# Side-chain choices for a nanobody against prolyl oligopeptidase

The nanobody covers a patch of bacterial prolyl oligopeptidase formed mainly by a helix, the loop that follows it and a nearby strand. All structures here are computed rather than measured, and the binding effects, however plausible, are only predictions.

Target sequence: MISFAQVRIARPTNQLTKVIPFYTEGLGLPQLSSFTDHAGYSGVMVGLPGREYHLEFTQHEAGSPGAAPTKDNLLVLYIPDPTEFSKAVVRLQNLGYFPVSPENPYWQDKSFTFEDPDGWRVVLFRGTWGEVE

Starting binder: EVQLVESGGGVVQPGGSLRLSCAASGFMFQLLWMSWVRQAPGKGPEWVSYINFDGSTIRYADSVKGRFTISRDNSKNTLYLQMNSLRPEDTALYYCAKPAARSYTKSFDLSSQGTLVTVSS

Co-folded model of the target and the binder:
């Protein structure tokens, strides 16, 4: 088994100021850190307190890849507490983010799929992986 | 599978009333904002009204304000539109829809059949 301490999922954007509020205000994820002017890049790290992983969004001053490459690129958040699940779904809609139809119909039943401003998809799933229904 | 099935349309005289229903299944209806959208013959879709998950937030297009009332019953997975004081310009195919992505009023997935409302003398 590979041994590692942390996981970073990095994504490019041309619109940091629009993308970050989806994760911080919409999903309630804290901003952990930021940087500017590092070899032409600016970036923001977003994560879960006490978790071993975070997201990084980077923008290059000369331009970055903008849109998500496919509708099948998913970040899946398993939320077993029904109250917390409902709060997240309602909060996103109150901010004007409405669910989209998933590409894989597996995600239709117990989850809602949302898109960030670049079309990167986040699935909020009511339950845990491996839970018997 | 996700299904939205509209009913309650028909032919009615000007000044008349109709109540539309939308039966939802295959998704967690009780957590979603819902909309009514209409499409007149030969025209593009027009947003009519929306209602949030518990009915605490409701909006109407100016053309129907004061005449139409949106409501929902989450225990029955059903959305309603009470249409009063109907006018010939209300003639359209009416759809219920989930709001799309980034718009309360401008983007719609109209994959259902709708229910036809015809207002004529």
């Amino acid at each position: 088994m590979i041994s590692f301490a942390q996981v970073r999922i990095a994504r490019p954007t041309n619109q940091l100021t629009k993308v970050i509020p989806f994760y911080t205000e919409g999903l309630g994820l804290p901003q952990l850190s930021s940087f500017t002017d590092h070899a032409g890049y600016s970036g923001v790290m977003v994560g879960l307190p006490g978790r071993e992983y975070h997201l990084e969004f980077t923008q290059h001053e000369a331009g970055s890849p903008g849109a998500a490459p496919t509708k099948d690129n998913l970040l899946v958040l398993y939320i077993p507490d029904p109250t917390e699940f409902s709060k997240a779904v309602v909060r996103l809609q109150n901010l004007g983010y409405f669910p989209v139809s998933p590409e894989n119909p597996y995600w239709q039943d117990k989850s809602f799929t949302f898109e960030d401003p670049d079309g990167w998809r986040v699935v909020l799933f009511r339950g845990t992986w491996g839970e018997v229904e | 599978e996700v299904q939205l099935v509209e009913s309650g349309g028909g032919v009615v005289q000007p000044g008349g009333s109709l109540r539309l229903s939308c039966a939802a299944s295959g998704f967690m209806f009780q957590l979603l904002w819902m909309s009514w959208v209409r499409q007149a013959p030969g025209k593009g879709p027009e947003w009519v009204s929306y209602i949030n998950f518990d009915g605490s937030t409701i909006r109407y297009a100016d053309s129907v304000k004061g005449r139409f009332t949106i409501s929902r019953d989450n225990s029955k997975n059903t959305l309603y539109l009470q249409m009063n004081s109907l006018r010939p310009e209300d003639t359209a195919l009416y759809y219920c829809a989930k709001p799309a992505a980034r718009s309360y009023t401008k983007s719609f997935d109209l994959s259902s059949q709708g229910t036809l409302v015809t207002v004529s003398s």

Numbering is sequential along each chain and follows no antibody scheme. Each trial modifies the running best, initially the starting binder.

## Trial 1

Q: With valine in place of Trp33 and leucine in place of Ala101, is predicted binding stronger or weaker?

A: Far weaker. Trp33 lies against the target's Gln93, Asn94 and Phe98, while Ala101 shares a backbone hydrogen bond with that phenylalanine. The variant cannot be placed reliably. Losing the broad ring may matter, but neither replacement is isolated.

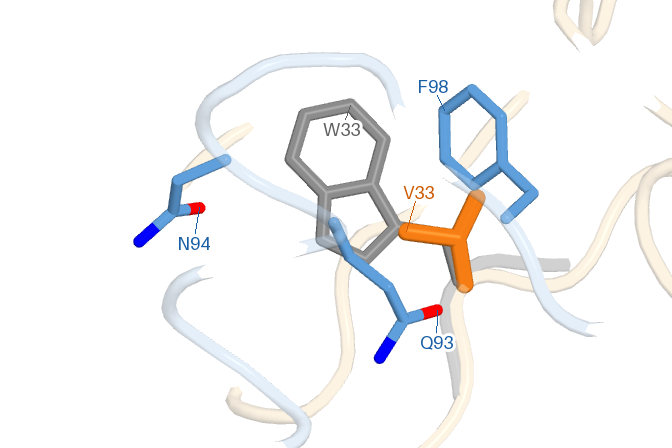
Valine (orange) in place of Trp33 (gray), with target Gln93, Asn94 and Phe98 (blue). Each close-up shows one of several predicted models, with close polar atoms joined by dashes; the description keeps to bonds found in a majority of the models.

## Trial 2

Q: Leucine in place of Met28, phenylalanine in place of Tyr104: gain, loss or wash?

A: A predicted loss. Met28 touches target Phe85, Lys110, Ser111 and Phe112, and Tyr104 hydrogen-bonds to the backbone of target Gly96. Leucine has less reach and phenylalanine lacks the hydroxyl, so either could be responsible; their new contacts are uncertain.

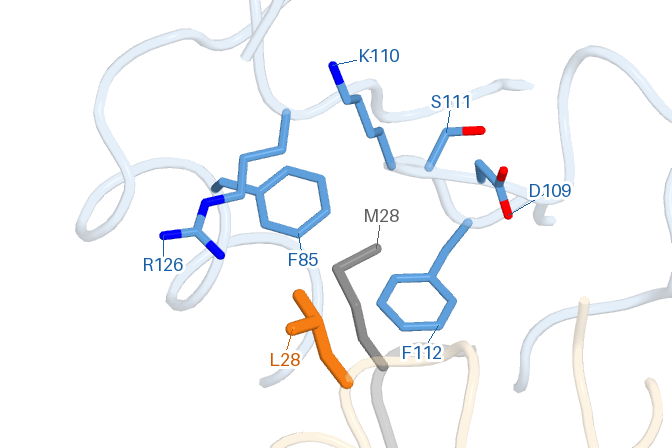
Leucine in place of Met28, with target Phe85, Lys110, Ser111 and Phe112.

## Trial 3

Q: Do aspartate in place of Trp33 and methionine in place of Ala101 make a stronger binder than the running best?

A: No, it is predicted to be much weaker. No dependable arrangement emerges. A small, charged side chain probably covers target Phe98 poorly, though methionine's bulk could also interfere.

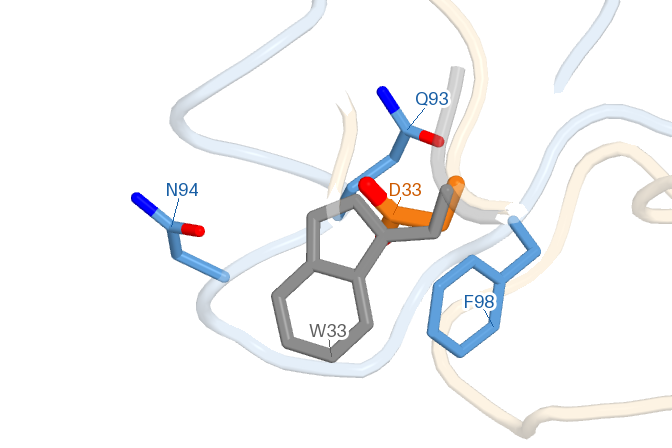
Aspartate in place of Trp33, overlaid on the earlier pose, with target Gln93, Asn94 and Phe98.

## Trial 4

Q: Does histidine in place of Leu31 weaken or strengthen the association?

A: It greatly weakens the modelled association. Leu31 nestles against target Phe85, Ser86 and Phe112, and its backbone hydrogen-bonds to Gln93. Histidine's contacts are unresolved, but its polar ring plausibly suits this largely nonpolar spot badly.

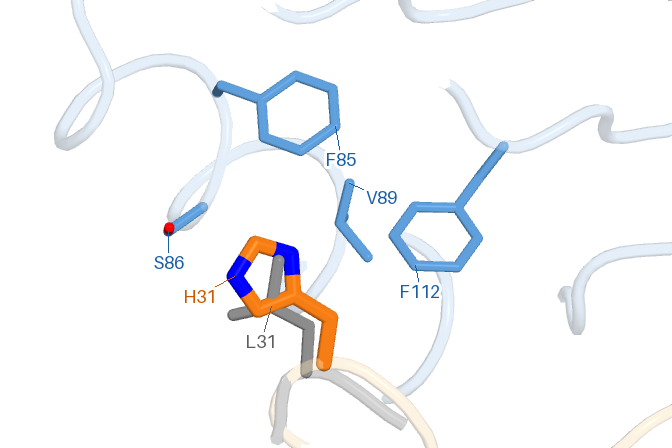
Histidine in place of Leu31, overlaid on the earlier pose, with target Phe85, Ser86, Val89 and Phe112.

## Trial 5

Q: What's the verdict on leucine in place of Met28 alone?

A: Unfavourable, with weaker predicted binding. This replacement is therefore costly by itself. Although the variant's placement is uncertain, methionine's flexible, unbranched chain may fit against target Phe85 and Phe112 in a way leucine cannot.

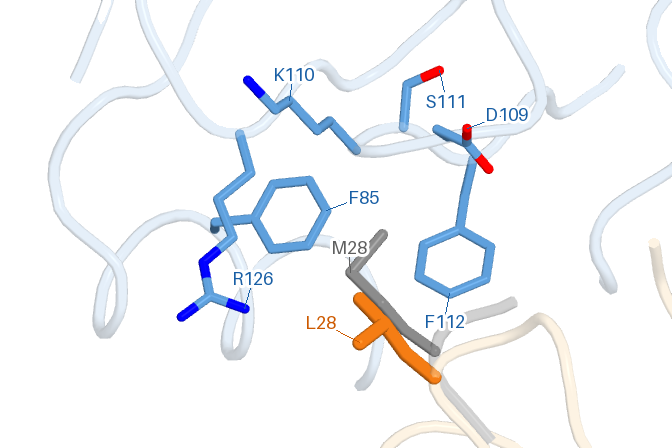
Leucine in place of Met28, with target Phe85, Lys110, Ser111 and Phe112.

## Trial 6

Q: With serine in place of Ala100 and proline in place of Tyr104, is the binder a weaker or stronger partner?

A: Stronger, by prediction, and both replacements carry forward. Ala100 only grazes target Phe98; serine also brushes target Pro99 and Val100. Proline keeps tyrosine's contact with Phe98 but gives up the Gly96 hydrogen bond. These contacts hardly explain the gain, though proline may stiffen the binder's loop.

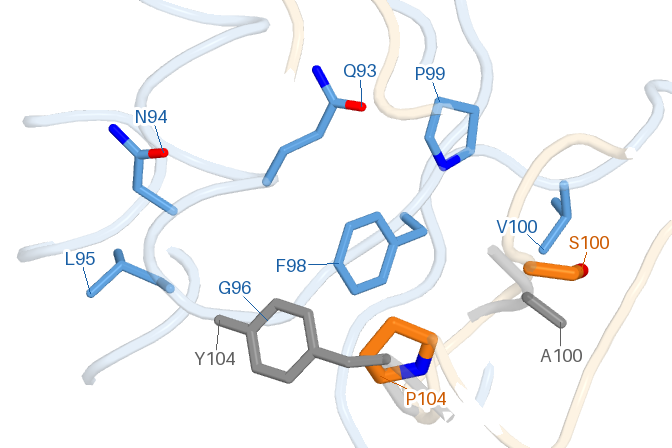
Proline in place of Tyr104 and serine in place of Ala100, with target Gly96, Phe98, Pro99 and Val100.

## Trial 7

Q: Pick the word for predicted binding with leucine in place of Met28 and alanine in place of Arg102: stronger or weaker?

A: Weaker, by a wide margin. Arg102 rests on target Gly96 and Tyr97, and the variant has no trustworthy placement. Leucine alone costs less in the starting binder, which suggests that shortening arginine adds to the damage.

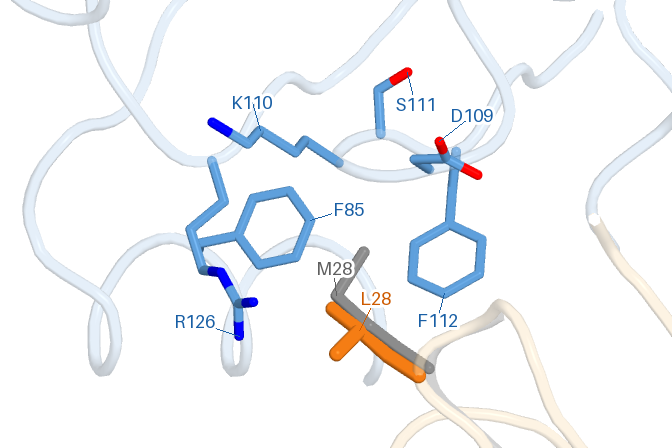
Leucine in place of Met28, overlaid on the earlier pose, with target Phe85, Lys110 and Phe112.

## Trial 8

Q: A quick check on lysine in place of the binder's Asp109: gain, loss or wash?

A: A computed loss. Aspartate hydrogen-bonds to target Ser101, whereas lysine finds no lasting contact. The likely reason is that lysine, longer and positively charged, cannot accept that bond.

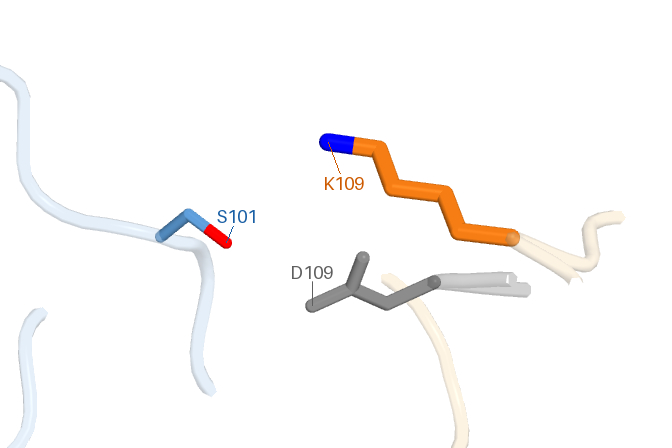
Lysine in place of Asp109, with target Ser101.

## Trial 9

Q: Does histidine in place of Phe53 give a stronger binder than the running best?

A: Yes, it is predicted to be stronger and becomes the running best. Both rings lean on target Val90, so the contacts leave the gain unexplained. A smaller, more polar ring may be more comfortable here.

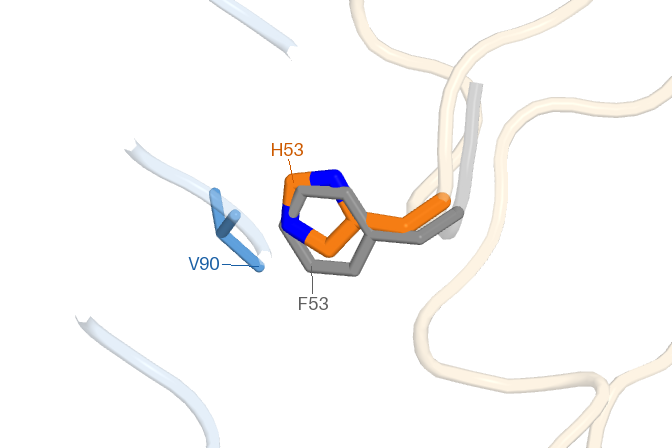
Histidine in place of Phe53, with target Val90.

## Trial 10

Q: Does isoleucine in place of Leu32 weaken or strengthen the association?

A: Neither; predicted binding is about equal, and leucine stays. Both isomers touch target Pro99 and Phe112, suggesting that this nonpolar contact tolerates different branching.

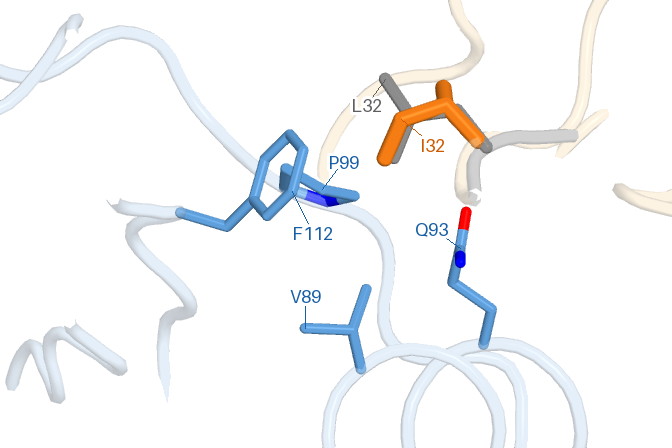
Isoleucine in place of Leu32, with target Val89, Gln93, Pro99 and Phe112.

## Trial 11

Q: What's the verdict on valine in place of Leu31 and glutamine in place of the binder's Pro99?

A: Unfavourable: modelled binding weakens. Valine trades target Phe85 for Val89 and Phe112, while glutamine still touches Phe98. Elsewhere, Met28 swaps target Lys110 for Arg126, and Ala101 and Arg102 lose their hydrogen bonds to the target's backbone. Proline may hold their loop in shape, but either replacement could be responsible.

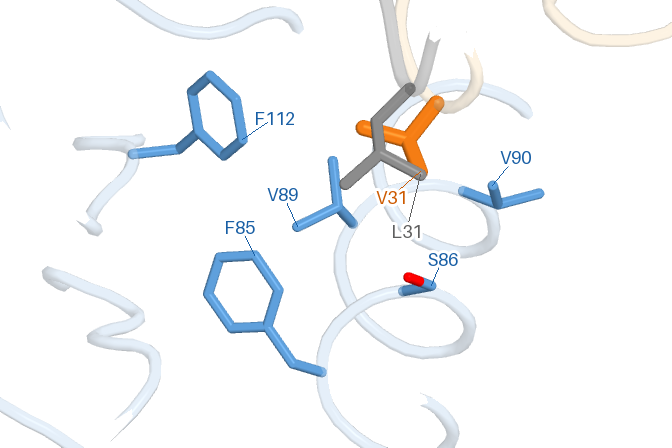
Valine in place of Leu31, with target Phe85, Ser86, Val89 and Phe112.

## Trial 12

Q: Do asparagine in place of Met28 and phenylalanine in place of the binder's Pro99 make a weaker or stronger partner?

A: Much weaker, the prediction suggests. Asparagine retains target Phe112 but loses Phe85 and Lys110. Phenylalanine still meets target Phe98, yet the binder shifts, and Ala101 and Arg102 again lose their hydrogen bonds. Reduced nonpolar contact and an altered loop may both contribute.

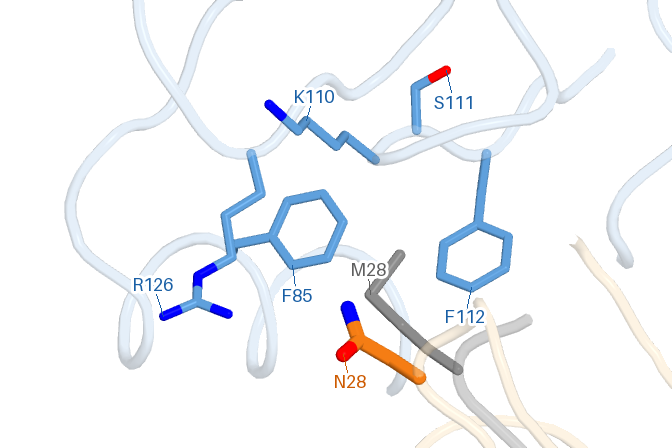
Asparagine in place of Met28, with target Phe85, Lys110 and Phe112.

## Trial 13

Q: Which describes predicted binding with asparagine in place of Trp33: stronger or weaker?

A: Far weaker. This single replacement isolates the value of tryptophan, which covers target Gln93 and Phe98. The variant cannot be positioned with confidence; a small amide presumably supplies too little surface.

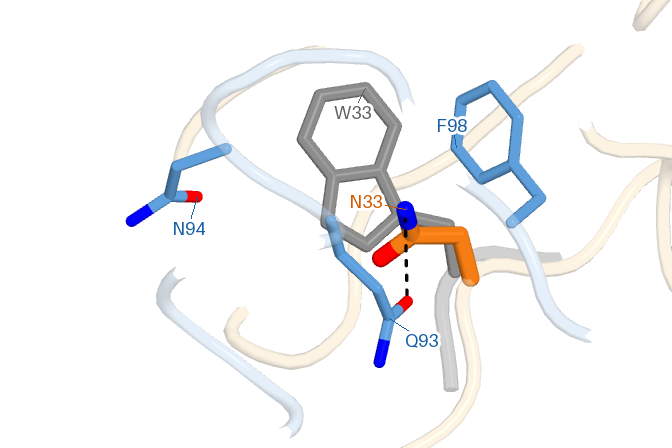
Asparagine in place of Trp33, with target Gln93, Asn94 and Phe98.

## Trial 14

Q: Leucine in place of Met28, phenylalanine in place of Trp33: gain, loss or wash?

A: A predicted loss. Leucine keeps target Phe112 but misses Phe85 and Lys110. Phenylalanine preserves tryptophan's packing against target Gln93 and Phe98, along with the backbone hydrogen bond. The decline is milder than in the other Trp33 variants, suggesting that an aromatic ring does at least part of the job.

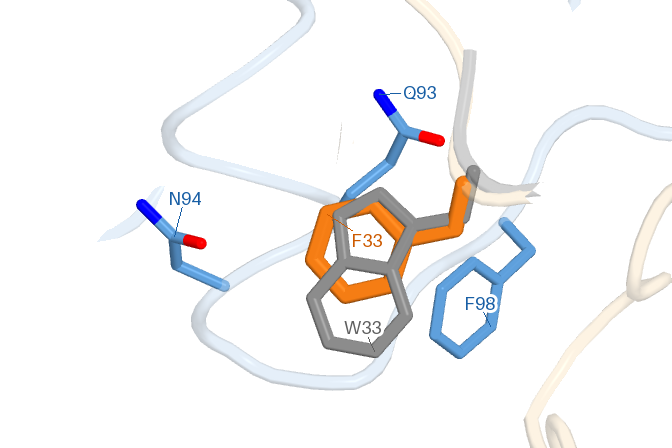
Phenylalanine in place of Trp33, with target Gln93, Asn94 and Phe98.

## Trial 15

Q: Do lysine in place of Trp33 and leucine in place of the binder's Pro99 beat the running best?

A: No, expected binding is far weaker. Both original residues press against target Phe98, and the variant's contacts cannot be assigned reliably. Exchanging an aromatic ring for a charge probably hurts, perhaps compounded by a looser loop.

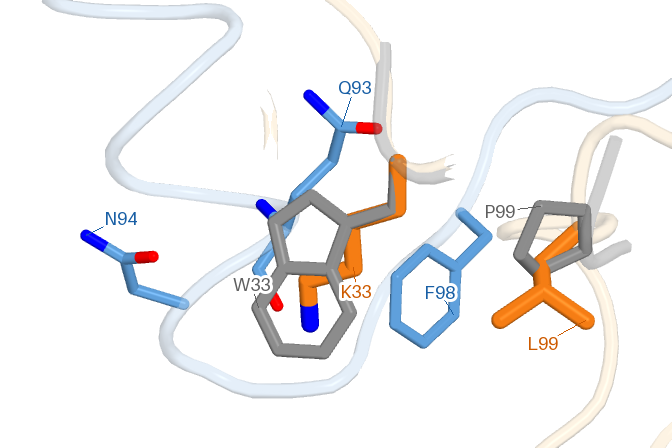
Lysine in place of Trp33 and leucine in place of Pro99, overlaid on the earlier pose, with target Gln93, Asn94 and Phe98.

## Trial 16

Q: Does glycine in place of Ala101 weaken or strengthen the association?

A: It strengthens the computed association and is kept. The backbone hydrogen bond with target Phe98 persists, so this contact offers no clear explanation. Glycine's flexibility may let the bond form with less strain.

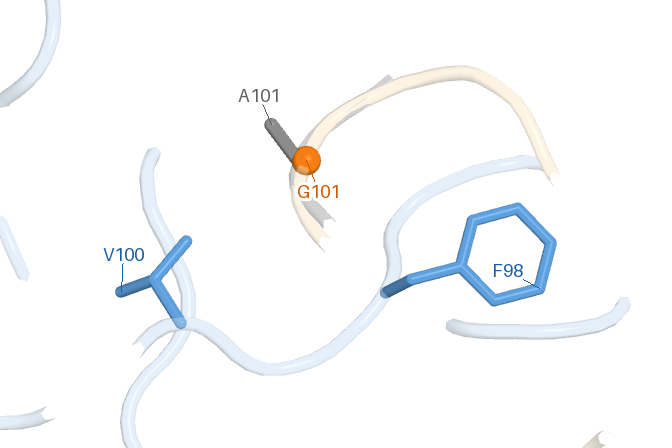
Glycine in place of Ala101, with target Phe98 and Val100.

## What the target wants

The best design overall carries His53, Ser100, Gly101 and Pro104, and is predicted to bind far better than the start, with a confidently modelled interface.

Its sequence: EVQLVESGGGVVQPGGSLRLSCAASGFMFQLLWMSWVRQAPGKGPEWVSYINHDGSTIRYADSVKGRFTISRDNSKNTLYLQMNSLRPEDTALYYCAKPSGRSPTKSFDLSSQGTLVTVSS

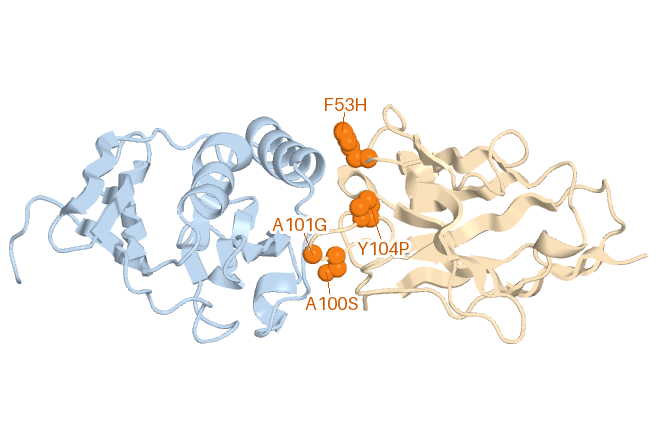
The final complex, with the target pale blue, the binder pale orange and side chains that differ from the start as orange spheres.

The predictions favour nonpolar coverage of the target's Phe85, Phe98 and Phe112. On the binder, that means flexible methionine at 28, leucine at 31, leucine or isoleucine at 32, and a large aromatic at 33, where tryptophan is best supported. Beside target Val90, histidine at 53 is preferred to phenylalanine.

Along the target's loop, they favour hydrogen bonds: Gly101's backbone with target Phe98, Arg102 with target Gly96, and Asp109 with target Ser101. The binder's Ser100 and Pro104 are supported as a pair, with serine bonding to the backbone of target Pro99 in the final model. The case for keeping the binder's Pro99 and Arg102 rests on combined replacements.

The predictions argue against small or charged residues at binder position 33, histidine at 31, shorter side chains at 28 and charge reversal at 109.